Q: A tryptophan sits on a helix in the binding site of this target, a bacterial restriction system protein with an Mrr-like N-terminal domain. The binder is an 84-residue minibinder.

Target: MPIPDYQTLMLPLLRLAGDAQEHRFRDAVEQLAVEFGISDEERSAMLPSGTAPLFDNRVGWARTYLKQAALIESRKRGVFRITPTGAELLSKNPSPLLSHNLSLP

Starting binder: MEEERDRRERRRAERLARELKELLRREYGYEVEVRVEKDPVTGEWVLRVRYKGRSFVVEIPHGFGVEDISDNAIPYIDEIDEEQ

The two are predicted to dock like this:
Amino acid sequence: MPIPDYQTLMLPLLRLAGDAQEHRFRDAVEQLAVEFGISDEERSAMLPSGTAPLFDNRVGWARTYLKQAALIESRKRGVFRITPTGAELLSKNPSPLLSHNLSLP
Amino acid sequence: MEEERDRRERRRAERLARELKELLRREYGYEVEVRVEKDPVTGEWVLRVRYKGRSFVVEIPHGFGVEDISDNAIPYIDEIDEEQ
């Protein structure tokens, strides 16, 4: 089973933060692993360079893209939470058919 | 052409390596070494960070600055510290 790419992980990660509470990054990684059915063997898979777990790395970049889009924010190391912009996006219940047209003014 | 793009990407990696080292020191008090290297499998330029005798690699995707790069380095640094 292929490990999801960071784009696939972005919306699930944003939804996880949808309770507007602070979330620890490591807890979010574990929750997404459960959601996507990532096995212990798959969790052990490394980047080609051999120095970081692939799944954890992809969740990290999904988080970074959400931060760059201002959908989440981080006020201290290792935690993040949804922004008002991110919460507004979730309230629209985005879908694959509308993702291309989900331009925000 | 591709050779010029590769040189530009290397220069970007070298700049980010210097900036990452400085940011980690300034903002967090971490003393690290950062080297630029080419991933032998993907051919992409990456940063190798060395901290307390351990090392790890951080990717530098286009469109991200040093703050974003540091966000993806810090979890590994914290893990190294927690293993003490």

How do they meet?

A: That tryptophan, target W61, touches binder E59, P61, F64 and N72, while the binder's second helix extends to target R26 and R77. All structures and binding effects here are computed, so they are plausible guesses rather than measurements. Each variant is compared with the template, the best design so far.

Q: Binder E59, in a loop, hydrogen-bonds to target N57 and W61 and rests against W61. Is binding stronger or weaker with E59L?

A: Weaker, by prediction. Leucine lies against both residues, but its side chain cannot hydrogen-bond, which probably explains the loss.

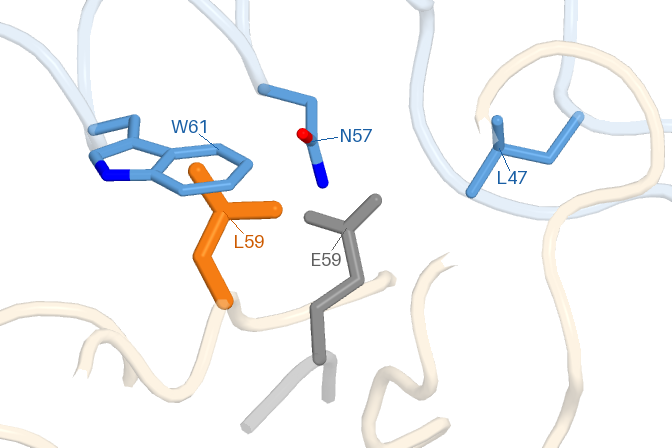
E59L beside target L47, N57 and W61, with the old side chain gray, the new one orange and target residues blue. Only one of the repeated predictions is pictured each time, with dashes for its possible hydrogen bonds; the text goes by what most predictions agree on, which may be fewer bonds.

Q: Binder V57, on the third strand, touches target S49 and bonds through its backbone to T51. How does V57A change binding?

A: Predicted binding stays about the same, and the template keeps valine. Alanine only grazes target T51 and A52, suggesting that valine's contacts add little.

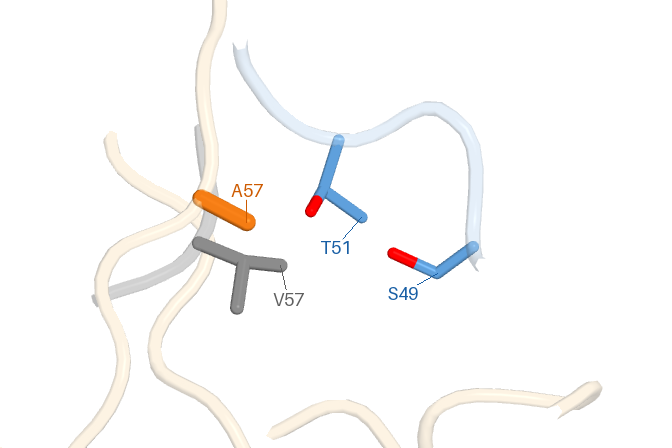
V57A beside target S49 and T51.

Q: Binder I74, on the second helix, leans on target R77. Is I74Y worth it?

A: Probably, yes. A gain is predicted, and this becomes the template. Tyrosine keeps the R77 contact and reaches target G78, hydrogen-bonding to its backbone. A broad ring may also suit arginine's flat, charged end.

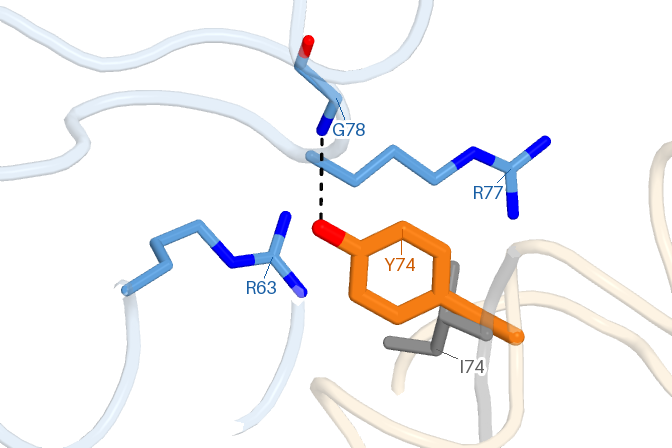
I74Y with target R63, R77 and G78.

Q: Binder F56 touches target T51, and binder F64 nestles among target W61, T64, Y65 and Q68. Binder D71 makes a backbone hydrogen bond to target R63 and a salt bridge with K67. How does F56Y+F64V+D71N rate?

A: Very harmful, most likely. The prediction finds no reliable placement for the binder. Shrinking F64 and removing D71's charge could both cost contacts, but no single swap can be blamed.

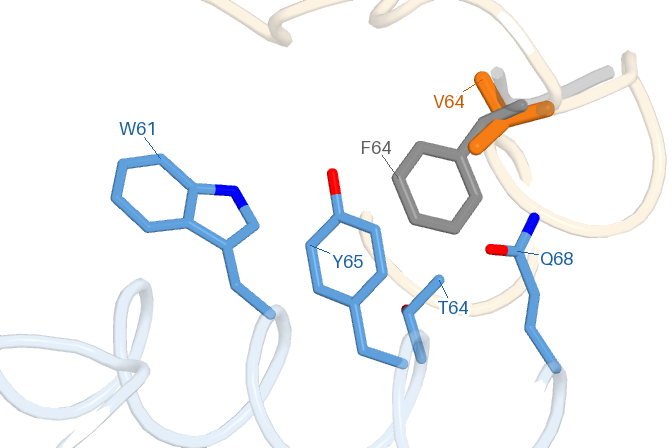
F64V with target W61, T64, Y65 and Q68.

Q: With Y74 in place, binder E59 still bonds to target N57 and W61. Is E59L harmful or helpful here?

A: Harmful, as modelled. Leucine touches W61 but loses both hydrogen bonds, and a new bond from binder R48 to the backbone of target S49 apparently cannot compensate.

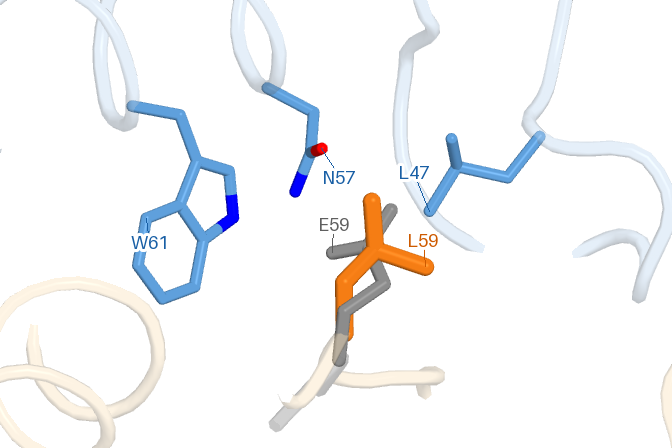
E59L near target L47, N57 and W61.

Q: Does D71E, at the binder aspartate that holds target R63 and K67, make binding stronger or weaker?

A: Weaker binding is expected. The K67 salt bridge survives, but the backbone bond to R63 goes. Since the charge is unchanged, the shorter side chain seems to fit better.

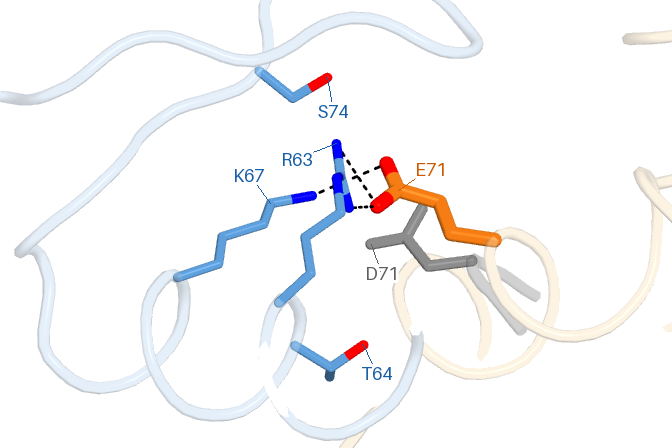
D71E with target R63, T64, K67 and S74.

Q: Binder D78, on the second helix, forms a salt bridge with target R77. What does D78Q do?

A: It sharply erodes predicted binding, leaving no dependable arrangement of the complex to inspect. Glutamine is neutral, so lost attraction to this arginine-rich patch is a reasonable explanation.

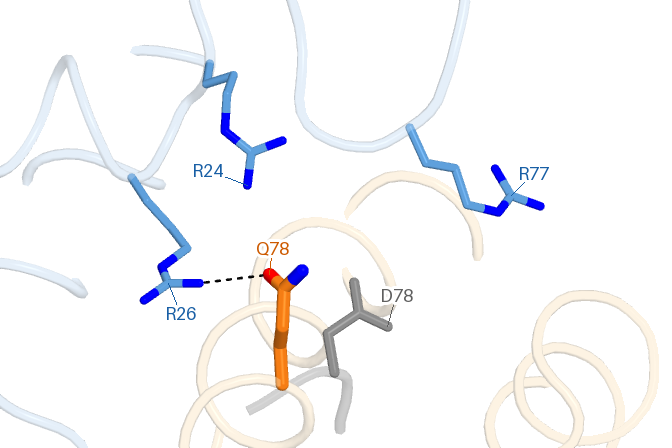
D78Q with target R24, R26 and R77.

Q: Binder F56 meets target T51 from the third strand. Is F56M worth making?

A: Probably not; binding is predicted to fall steeply. Methionine hardly reaches T51, and binder Y76 leaves target A52, although it gains a bond to target N57 and binder V57 settles against T51. These shifts do not readily explain so large a drop.

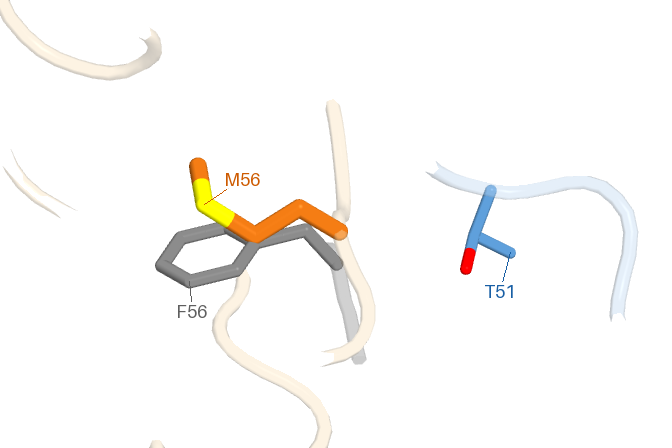
F56M beside target T51.

Q: How would you rate E59D, which shortens the binder side chain bonded to target N57 and W61?

A: Harmful, the prediction suggests. Aspartate only brushes those residues, and binder F56 and N72 lose contact with target T51 and G60, respectively. Charge without glutamate's reach appears insufficient.

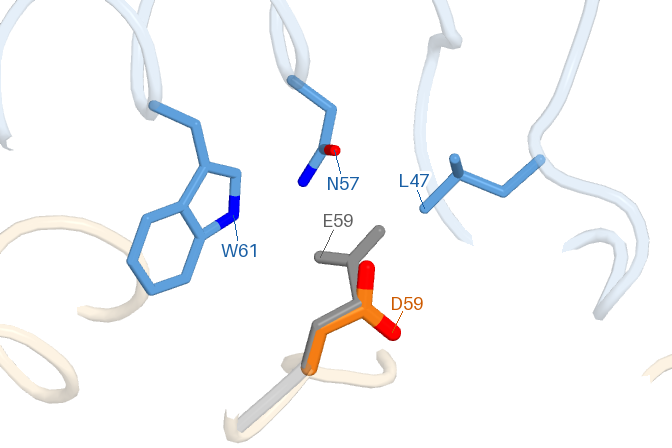
E59D with target L47, N57 and W61.

Q: E59W puts a large ring in place of that same hydrogen-bonding glutamate. Harmful or helpful?

A: Harmful to the computed complex. The ring just skims target L47 and W61, and binder V57 comes away from target S49. Like leucine and aspartate, it fails to reproduce the paired bonds, which is the likely shared problem.

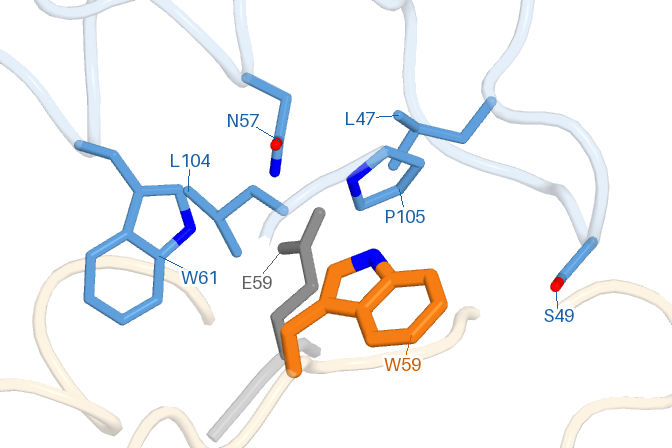
E59W among target L47, S49, N57, W61, L104 and P105.

Q: Binder S70, on the second helix, has no lasting contact with the target. Stronger or weaker with S70A?

A: Stronger, by prediction, so A70 joins Y74 in the template. Alanine makes no lasting contact either, but it favors helices and may act indirectly. Binder E27 gains a salt bridge with target R77, binder P75 a backbone bond to target R26, and binder Y76 a bond to the backbone of target N57.

Meanwhile, binder Y28 leaves target R77, binder F56 leaves target T51, and Y74 loses its bond to target G78, so those contacts look dispensable.

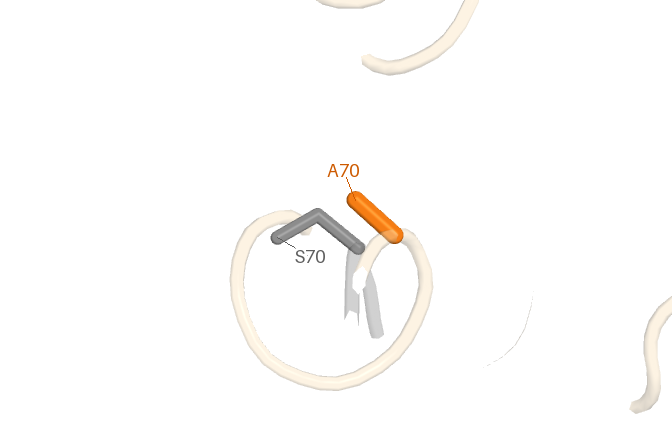
S70A, with no target residue near enough to be drawn.

Q: Binder V58, on the third strand, also lacks a consistent target contact. How does V58I affect binding?

A: It lowers predicted binding. Isoleucine grazes target W61 and binder F56 regains target T51, but the bond from binder P75 to target R26 disappears. The extra bulk may shift how the binder sits.

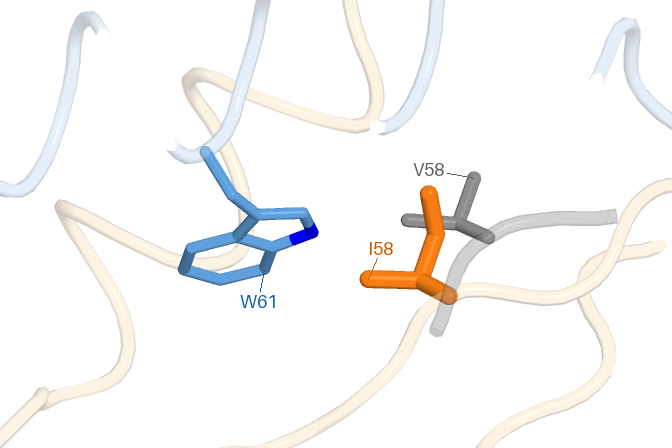
V58I beside target W61.

Q: Binder E59 keeps its bonds to target N57 and W61 in the A70 template. Is E59L worthwhile in this setting?

A: Probably not; a large loss is predicted. Leucine scarcely meets either residue. The contacts gained with S70A vanish as binder Y28 and Y30 engage target R77, suggesting that glutamate helps position the wider interface.

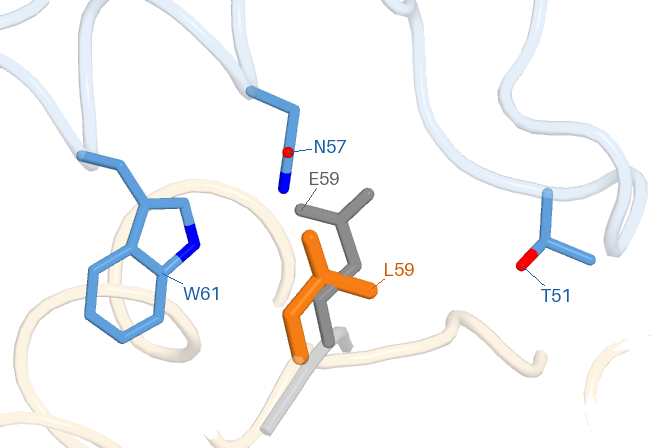
E59L with target T51, N57 and W61.

Q: Binder V57 now only brushes target G50 and T51. How does V57A rate here?

A: Neutral, most likely, so the template stands. In the model, alanine skims target T51 and A52, and binder I69 loses contact with target W61. Valine again seems to contribute little.

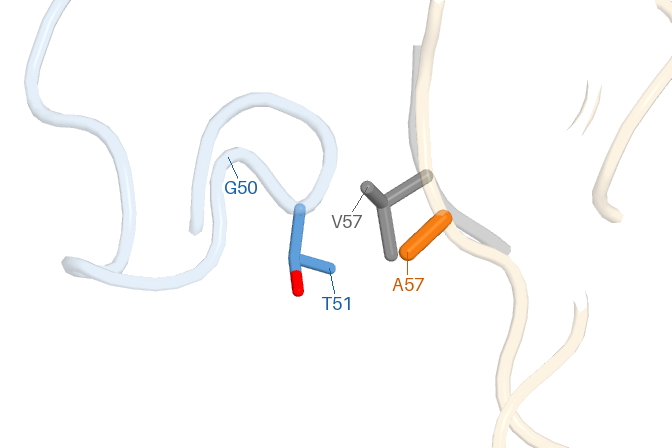
V57A near target G50 and T51.

Q: Binder E37, on the first strand, has no regular target contact, V57 has those same faint ones, and Y76 bonds to the backbone of target N57. Is E37V+V57A+Y76F harmful or helpful?

A: Helpful, as predicted, and all three swaps enter the template. V37 makes no lasting contact and A57 only light ones, while F76 lies against target A52, P53, D56 and N57. Shedding the hydroxyl may let the ring settle there. V57A alone is about neutral, but nothing isolates the other swaps, so the gain belongs to the set.

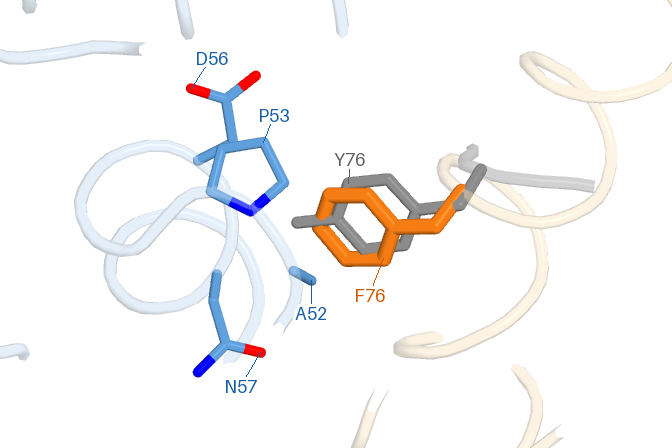
Y76F with target A52, P53, D56 and N57.

Q: Binder P61, in a loop, rests on target W61. Is the P61V variant stronger or weaker?

A: Much weaker, in the prediction. Valine touches target W61 and Y65, but despite new contacts elsewhere, binder E59 loses both hydrogen bonds and binder E27 its salt bridge. Proline's rigidity may hold the loop so that E59 can reach its partners.

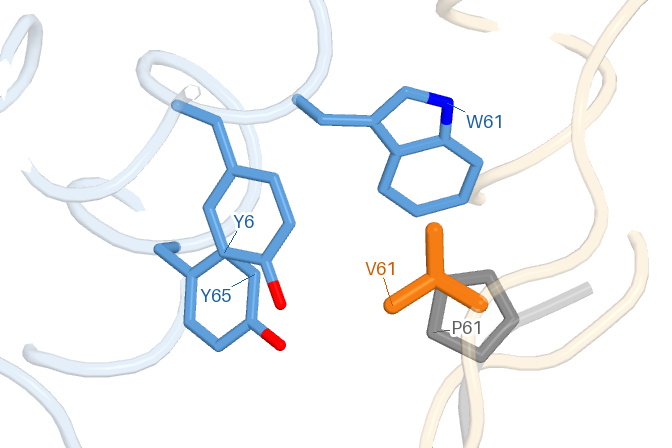
P61V with target Y6, W61 and Y65.

Q: Binder Y74 lies against target R77. What does Y74L do to binding?

A: It greatly reduces expected binding. Leucine still touches R77, but binder E27 loses its bridge to that arginine, and binder E59 trades its side-chain bonds for a backbone bond to target N57. Since isoleucine also fares worse than tyrosine, an aromatic ring may seat this region better than a branched chain.

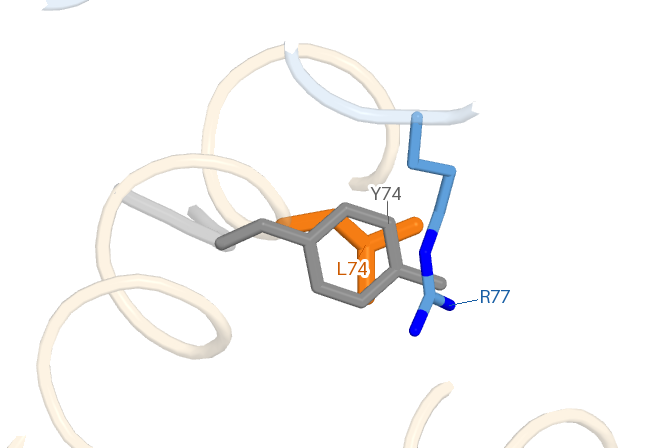
Y74L beside target R77.

Q: Which design comes out best overall?

A: The one carrying E37V+V57A+S70A+I74Y+Y76F, which is predicted to bind far better than the start, with a confidently modelled interface.

Its sequence: MEEERDRRERRRAERLARELKELLRREYGYEVEVRVVKDPVTGEWVLRVRYKGRSFAVEIPHGFGVEDIADNAYPFIDEIDEEQ

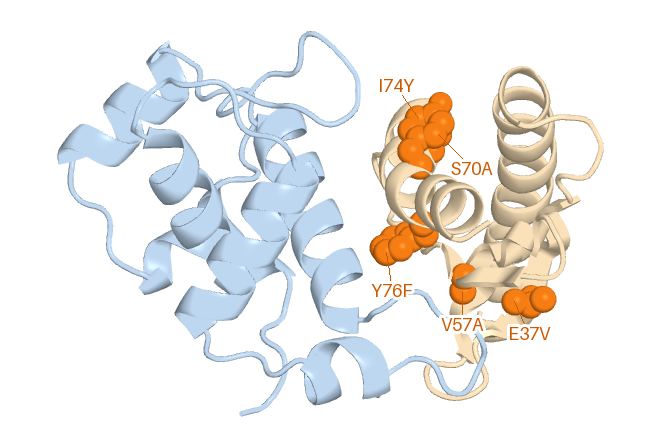
The final complex, with the target pale blue, the binder pale orange and side chains that differ from the start as orange spheres.

Q: What does this target want from a binder?

A: Around target W61 and N57, the predictions favor glutamate at binder position 59 for its reach and hydrogen bonds, with proline at 61. Binder F64, I69 and N72 complete that packing, though none is tested alone. Toward target K67 and R77, they favor aspartates at binder 71 and 78 and tyrosine at 74, although D78's salt bridge is not among the final contacts. Binder E27 and E82 pair with target R77 and R26.

They also favor binder F56, which ends up against target A52, along with A70 and, as part of a combined swap, F76. Position 57 accepts valine or alanine. The swaps to avoid are those that shorten E59 or make it hydrophobic, lengthen D71, neutralize D78, enlarge V58, or replace the rings of F56, P61 and Y74 with open chains.